The starting design is a nanobody against an anti-sigma factor antagonist from Streptomyces.

Target: MTQQGAPRREAPPPAAITPERFRADRSATPHACAYGVGGYTVVELHGEIDIVGRECVGLELDRATSPPAPSVVIDLTPTCFFDCSGLELVCRAYRRVRDRGGRLRVVCDSPLILRTLRVGGLLDVVCPVPTLADALRDD

Starting binder: EVQLVESGGGLVQPGRSLTLSCAASGFTISDYLMGWYRQAPGKQRELVAAILEEFTQYADSVKGRFTISRDNAKNSIYLQMNSLRPEDTALYYCAASDLRSLSRNYWGQGTQVTVSS

Computed backbone of the complex, before any changes:
Amino acid sequence: MTQQGAPRREAPPPAAITPERFRADRSATPHACAYGVGGYTVVELHGEIDIVGRECVGLELDRATSPPAPSVVIDLTPTCFFDCSGLELVCRAYRRVRDRGGRLRVVCDSPLILRTLRVGGLLDVVCPVPTLADALRDD
Amino acid sequence: EVQLVESGGGLVQPGRSLTLSCAASGFTISDYLMGWYRQAPGKQRELVAAILEEFTQYADSVKGRFTISRDNAKNSIYLQMNSLRPEDTALYYCAASDLRSLSRNYWGQGTQVTVSS
């Protein structure tokens, strides 16, 4: 009898998922939620923001940063994990807002994510604040 | 050339412990966001633990049982897995994120951990 597949070297497969058991794990699945408050569009990034979540989260961030002079808050409070894909998404959003004459705020209180922003060169660019209330404060 | 080589997987009984190792070459781990991921058959890959400098993060399902650590002299990271459960059965991958490039992750081949009576 055979049975065992060897582990793969190059890339773990993206999941083509159908089973009902995976619905219990959807809280960790990366996604973005957007809503308006205080003149800002707030985009919450949920879950692990890595290569898997990059596309769908990126679409929401692009939508939020597309108006002229956009006022956007990226809220990383519900973000579980953040790597170079997350840095790229934040950097892209920052550039889009800057190019359109808007303003961008970032909410983050995770020590690991803050260190990731620092090592990635974005901490002093996006200047995160610890709470949404802080981000919504005028000046 | 960047490489990540995992080792230390195996078959263990529930409640036992296992230590995974990941040796990195072609870069210095101290400058990278390093992590352990796992994927069980039919499930999405999930983060288990991550480390950048002294800062760590764990999945809720492993907090208090698993510990990520690193040894800069050996250019390696480790995952100490205590109180193993059948739900921890998975292929475990080491990953490295180059935060300066904004686009590059490196993955190891994975090492199998099976927790079974």
């Amino acid at each position: 009898m055979t049975q065992q597949g060897a582990p793969r070297r190059e890339a773990p497969p993206p999941a083509a998922i159908t089973p009902e058991r995976f619905r219990a794990d959807r809280s960790a699945t990366p996604h973005a939620c957007a809503y308006g408050v205080g003149g800002y569009t707030v985009v919450e990034l949920h879950g692990e923001i890595d290569i898997v979540g990059r596309e769908c989260v990126g679409l929401e961030l692009d939508r939020a940063t597309s108006p002229p002079a956009p006022s956007v808050v990226i809220d990383l409070t519900p973000t579980c994990f953040f790597d170079c894909s997350g840095l790229e998404l934040v950097c892209r959003a920052y550039r889009r807002v800057r190019d359109r004459g808007g303003r961008l705020r970032v909410v983050c209180d995770s020590p690991l994510i803050l260190r990731t922003l620092r090592v990635g060169g974005l901490l002093d660019v996006v200047c995160p604040v610890p709470t949404l209330a802080d981000a919504l404060r005028d000046d | 050339e960047v490489q990540l080589v995992e080792s230390g997987g195996g078959l263990v009984q529930p409640g036992r412990s296992l230590t995974l190792s990941c040796a990195a070459s072609g870069f210095t781990i101290s400058d990278y966001l390093m992590g352990w991921y796992r994927q069980a058959p039919g499930k999405q890959r999930e983060l288990v633990a991550a480390i950048l400098e002294e800062f760590t993060q764990y999945a809720d399902s492993v907090k208090g049982r698993f510990t990520i650590s690193r040894d800069n002299a050996k250019n390696s990271i480790y995952l100490q897995m205590n109180s193993l459960r059948p739900e921890d059965t998975a292929l475990y991958y080491c990953a490295a994120s180059d935060l300066r490039s904004l686009s590059r992750n490196y993955w190891g081949q994975g090492t199998q951990v099976t927790v079974s009576s």

All structures and outcomes here are computed, not measured. Numbering is sequential along each chain, not by an antibody scheme.

The binder's Leu33, Leu47 and Ala50 gather around target Phe81. Its CDR2 loop lies against the target helix bearing Leu112 and Arg115, while CDR3 covers target Asp83, Cys84 and Leu87. Each candidate mutates the baseline, the best binder so far.

## Candidate 1

Is binding preserved with leucine in place of Asp98?

Prediction: No, it is greatly reduced. This CDR3 aspartate only grazes target Cys84, yet the mutant has no reliable pose. The contacts do not explain why.

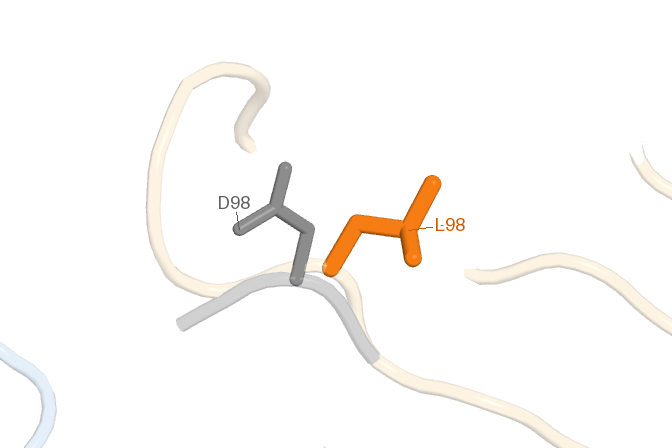
Leucine in place of Asp98, old side chain gray and new orange, with no target residue (otherwise blue) near enough to draw. Dashes in these pictures mark polar contacts in a single prediction; a bond that most other predictions lack is treated as absent in the text.

## Candidate 2

Does histidine in place of Gln57 disrupt association with the target?

Prediction: No, association is promoted. In CDR2, glutamine rests on target Leu112. Histidine instead meets target Cys80 and Phe81, hydrogen bonding to Glu48 and the Cys80 backbone. The pose shifts, and these gains apparently outweigh binder Leu47's lost backbone bond to target Glu48. The mutation joins the baseline.

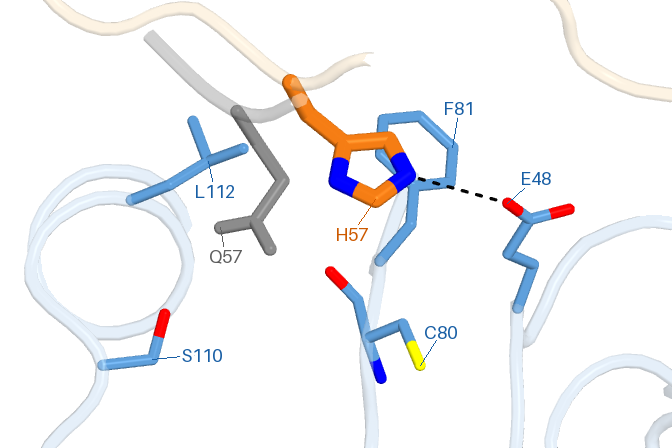
Histidine in place of Gln57, with target Glu48, Cys80, Phe81 and Leu112.

## Candidate 3

How does lysine in place of Arg100 rate: helpful, harmful or neutral?

Prediction: Neutral. Both long, positive side chains lean from CDR3 onto target Val119. The baseline keeps arginine.

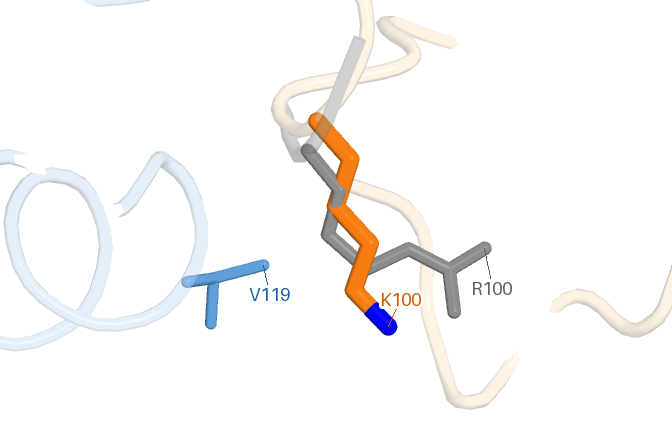
Lysine in place of Arg100 near target Val119, the old binder overlaid on the new pose.

## Candidate 4

Would tryptophan in place of Glu53 make binding worse or better?

Prediction: Far worse. The CDR2 glutamate forms a salt bridge with target Arg115. Bulky, uncharged tryptophan cannot, which may be why no dependable pose emerges.

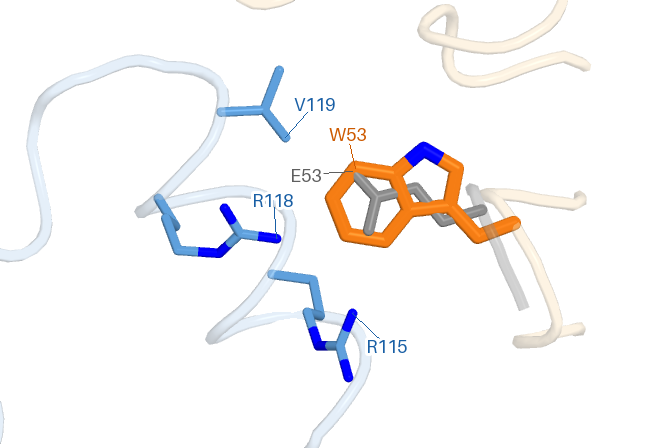
Tryptophan in place of Glu53, with target Arg115, Arg118 and Val119.

## Candidate 5

Do histidine in place of Ser97 and valine in place of Leu99 help or hurt?

Prediction: Together they hurt. In CDR3, position 97 trades target Cys84 for Asp83, while the shorter valine keeps target Leu87 and Val119 but loses Asp83, Cys84 and Thr116. Other losses include binder Glu54's salt bridge to target Arg115. Neither mutation can be blamed alone.

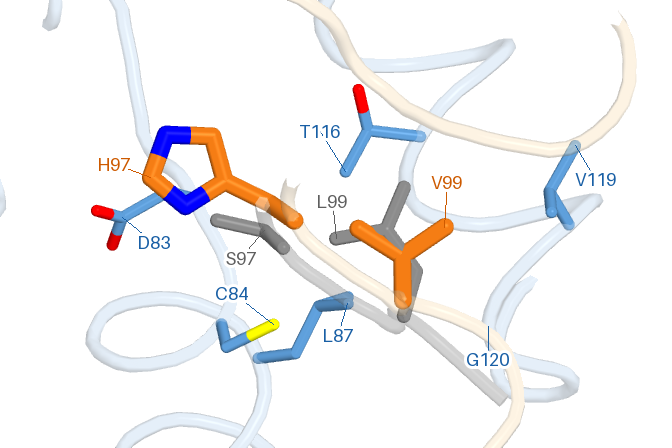
Histidine in place of Ser97 and valine in place of Leu99, with target Asp83, Cys84, Leu87 and Val119.

## Candidate 6

True or false: glutamine in place of Leu52 weakens binding?

Prediction: True, it becomes much weaker. This CDR2 leucine nestles against target Leu112, Arg115 and Thr116, which glutamine only brushes. The pose shifts, and a new hydrogen bond from binder Tyr37 to target Asp50 does not compensate. The patch seems to need nonpolar packing.

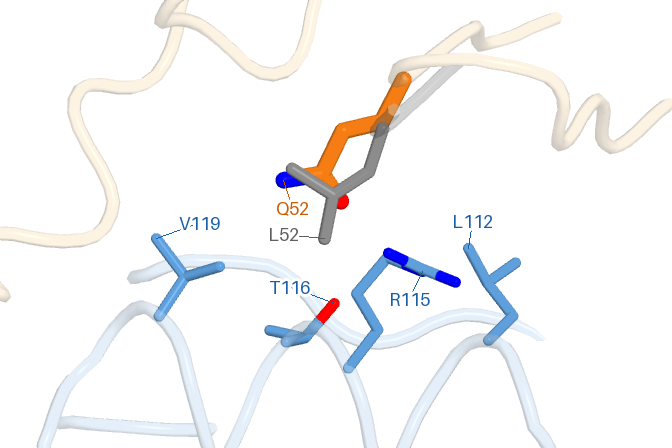
Glutamine in place of Leu52, with target Leu112, Arg115 and Thr116.

## Candidate 7

Is binding preserved with tyrosine in place of Ser97?

Prediction: No, it falls sharply. Both residues touch target Cys84, but binder Glu54 loses its salt bridge to target Arg115. The large ring may be hard to accommodate.

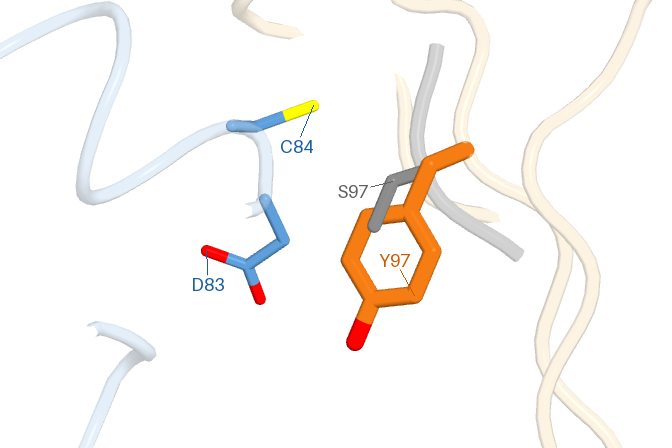
Tyrosine in place of Ser97, with target Asp83 and Cys84.

## Candidate 8

Does tyrosine in place of Asn105 disrupt association?

Prediction: No, association is strongly promoted. The CDR3 asparagine hardly reaches target Asp83 and Cys84. Tyrosine packs against both and Ile51, hydrogen bonding to target Asp83, Ser85 and the Ile51 backbone. Its hydroxyl-tipped ring seems to span a gap. Binder Tyr37 also engages target Asp50, though binder Glu54 loses its salt bridge. This becomes the baseline.

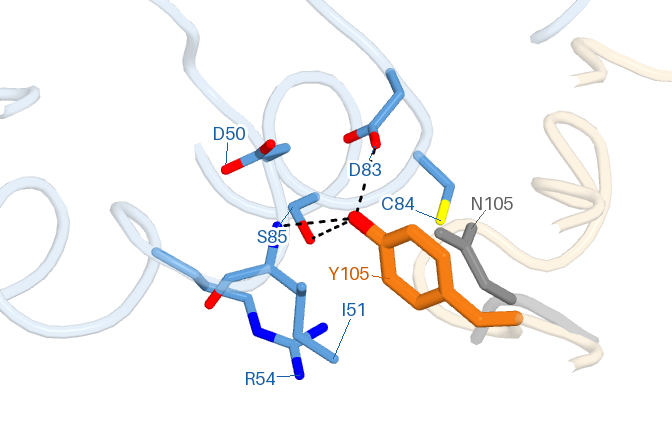
Tyrosine in place of Asn105, with target Ile51, Asp83, Cys84 and Ser85.

## Candidate 9

How does glutamine in place of His57 rate: helpful, harmful or neutral?

Prediction: Very harmful. In a shifted pose, glutamine keeps the bond to the target's Cys80 backbone and returns to Leu112, but loses Glu48 and Phe81. Histidine's ring appears better at combining packing with hydrogen bonding.

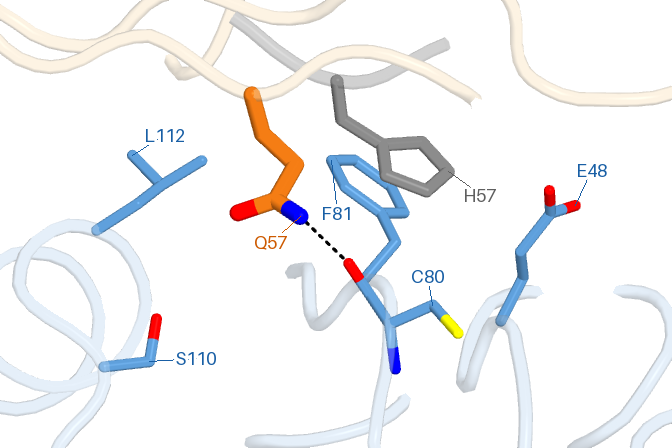
Glutamine in place of His57, with target Glu48, Cys80, Phe81 and Leu112.

## Candidate 10

Would tyrosine in place of Leu102, with glycine in place of Ser103, make binding worse or better?

Prediction: Better. In CDR3, tyrosine retains leucine's contacts with target Leu87, Glu88 and Cys91, adds Gly120 and Leu122, and hydrogen bonds to the Gly120 backbone. Where serine skims the surface, glycine's backbone bonds to target Arg54 and the Cys84 backbone, perhaps through added flexibility. Both mutations enter the baseline, their separate effects unknown.

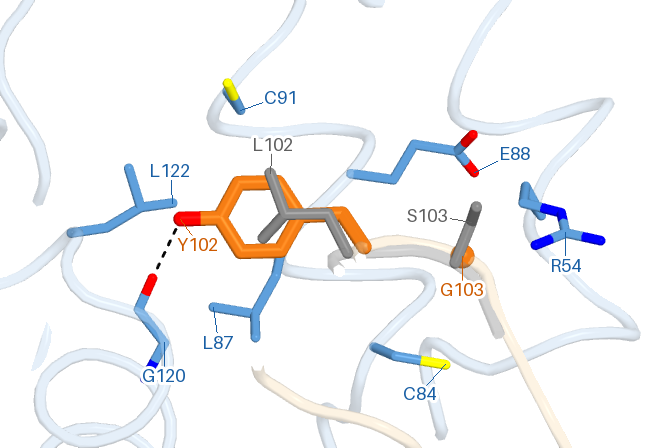
Tyrosine in place of Leu102 and glycine in place of Ser103, with target Arg54, Cys84, Leu87 and Gly120.

## Candidate 11

Do leucine in place of Phe55 and tryptophan in place of Tyr105 help or hurt?

Prediction: Together they hurt. In CDR2, leucine keeps phenylalanine's contacts with target Pro111, Leu112 and Arg115. Tryptophan holds target Asp83 but loses Ile51, Cys84 and Ser85, and binder Gly103 releases target Arg54. This suggests trouble at position 105, though neither mutation is isolated.

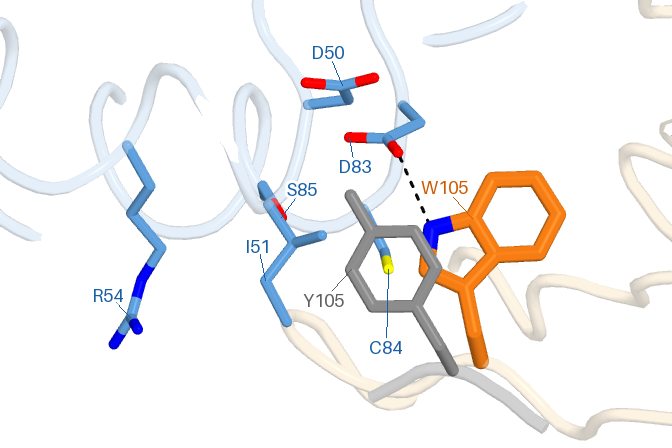
Tryptophan in place of Tyr105, with target Ile51, Asp83, Cys84 and Ser85.

## Candidate 12

True or false: histidine in place of Tyr105 weakens binding?

Prediction: True, it becomes far weaker. Histidine still bonds to target Asp83 and touches Cys84, but loses Ile51 and Ser85, probably because it lacks tyrosine's reach.

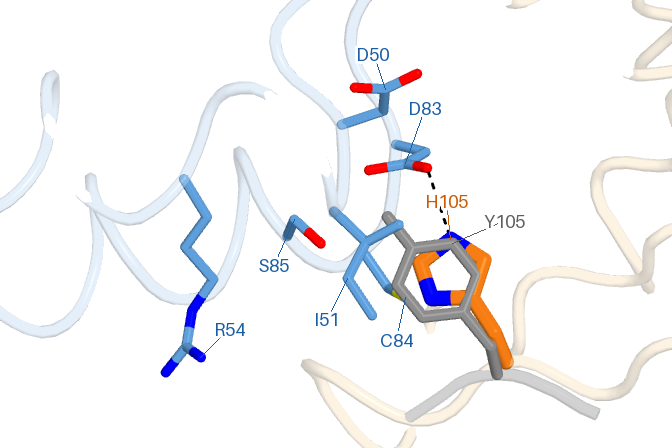
Histidine in place of Tyr105, with target Ile51, Asp83, Cys84 and Ser85.

## Candidate 13

On the present baseline, is binding preserved with tyrosine in place of Ser97?

Prediction: No, it is greatly reduced. Tyrosine gains target Phe81 but forfeits serine's hydrogen bond to the Cys84 backbone. Binder Leu99 and Trp107 lose target Asp83 and Ile51, respectively, which suggests crowding.

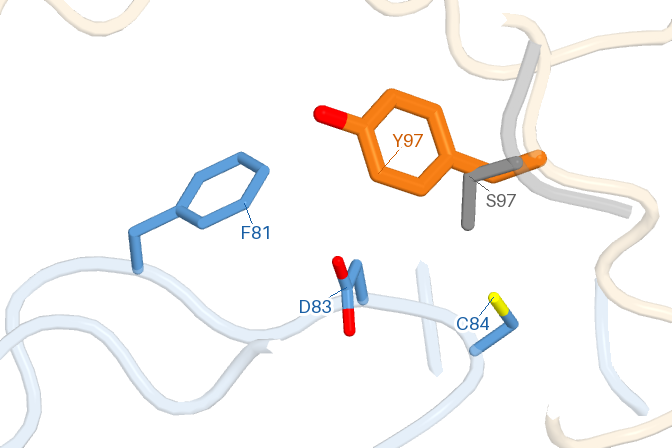
Tyrosine in place of Ser97 near target Phe81, Asp83 and Cys84, the old binder overlaid on the new pose.

## Candidate 14

Does tyrosine in place of Asp98 disrupt association?

Prediction: Yes, association is disrupted. Both residues scarcely meet target Cys84, so contacts offer no explanation. Since leucine also fares poorly, aspartate may support the loop's shape.

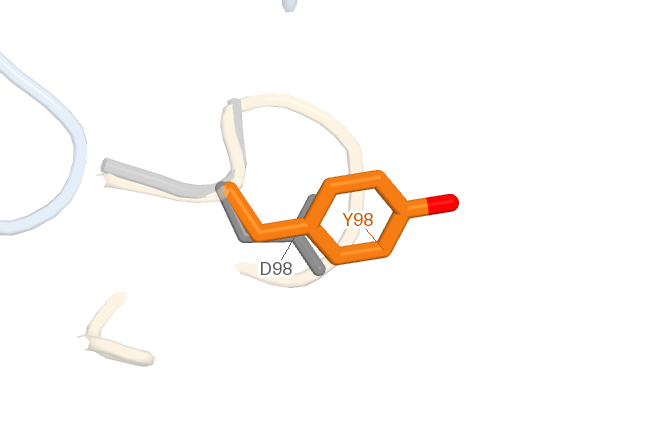
Tyrosine in place of Asp98, with no target residue near enough to draw.

## Candidate 15

How does histidine in place of Leu99 rate: helpful, harmful or neutral?

Prediction: Harmful. Leucine fits among target Asp83, Cys84, Leu87, Thr116 and Val119, whereas histidine keeps only Val119. A flat, polar ring seems ill suited to this partly hydrophobic site.

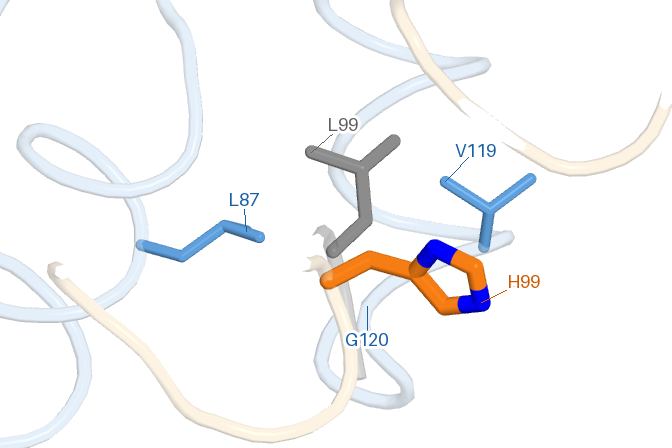
Histidine in place of Leu99 near target Leu87, Val119 and Gly120, the old binder overlaid on the new pose.

## Candidate 16

Would tyrosine in place of Phe55 make binding worse or better?

Prediction: Neither. The pose shifts, but either ring lies against target Pro111, Leu112 and Arg115, and the hydroxyl adds no bond to the target. The baseline keeps phenylalanine.

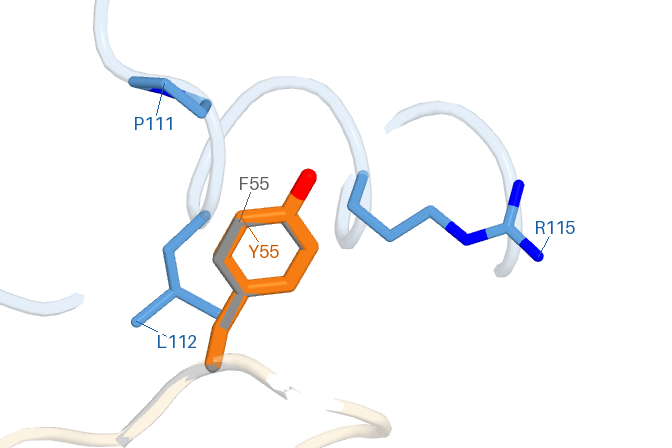
Tyrosine in place of Phe55 near target Pro111, Leu112 and Arg115, the old binder overlaid on the new pose.

## Candidate 17

Does phenylalanine in place of Leu33 help or hurt?

Prediction: Neither. The larger CDR1 residue keeps target Phe81 and Asp83 and adds Leu112, while binder Leu52 loses target Arg115, possibly offsetting the gain. The baseline keeps leucine.

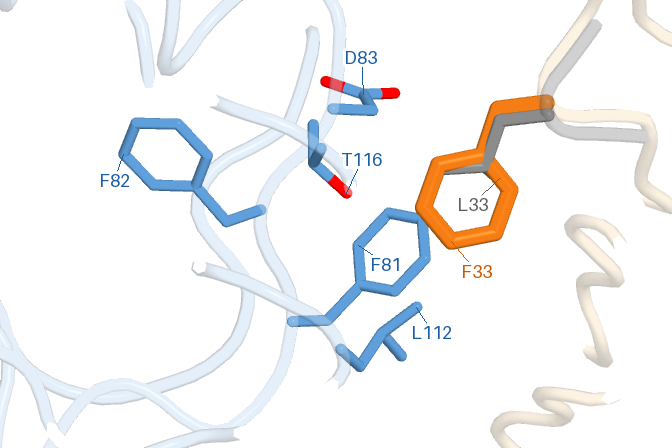
Phenylalanine in place of Leu33, with target Phe81, Asp83 and Leu112.

## What the predictions favor

The best design overall: EVQLVESGGGLVQPGRSLTLSCAASGFTISDYLMGWYRQAPGKQRELVAAILEEFTHYADSVKGRFTISRDNAKNSIYLQMNSLRPEDTALYYCAASDLRSYGRYYWGQGTQVTVSS

It carries histidine in place of Gln57, tyrosine in place of both Leu102 and Asn105, and glycine in place of Ser103. Its interface is confidently modelled, and its predicted binding is far better than the starting design's.

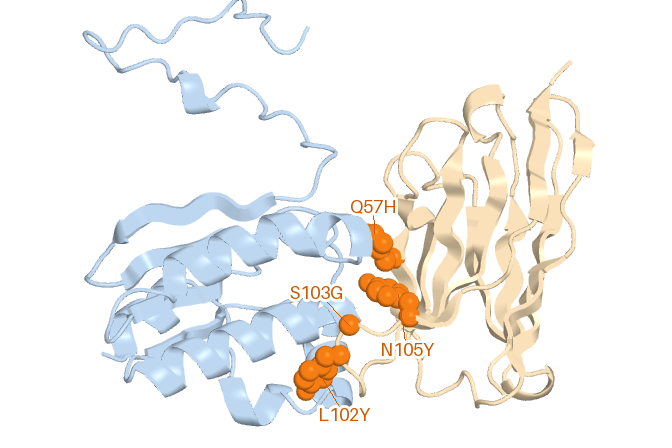
The final complex, target pale blue and binder pale orange, with mutated side chains as orange spheres.

The predictions favor binder rings that both pack and hydrogen bond: His57 by target Glu48 and Cys80, Tyr105 by target Ile51, Asp83 and Ser85, and Tyr102, paired with Gly103, by target Gly120. They also favor nonpolar leucines at binder positions 52 and 99, a negative Glu53 facing target Arg115, a small Ser97, and Asp98 despite its scant contact.

Binder positions 33, 55 and 100 tolerate the conservative swaps tried singly. The predictions argue against bulk at 53 or 97, polar residues at 52 or 99, and rings at 105 that lack tyrosine's hydroxyl.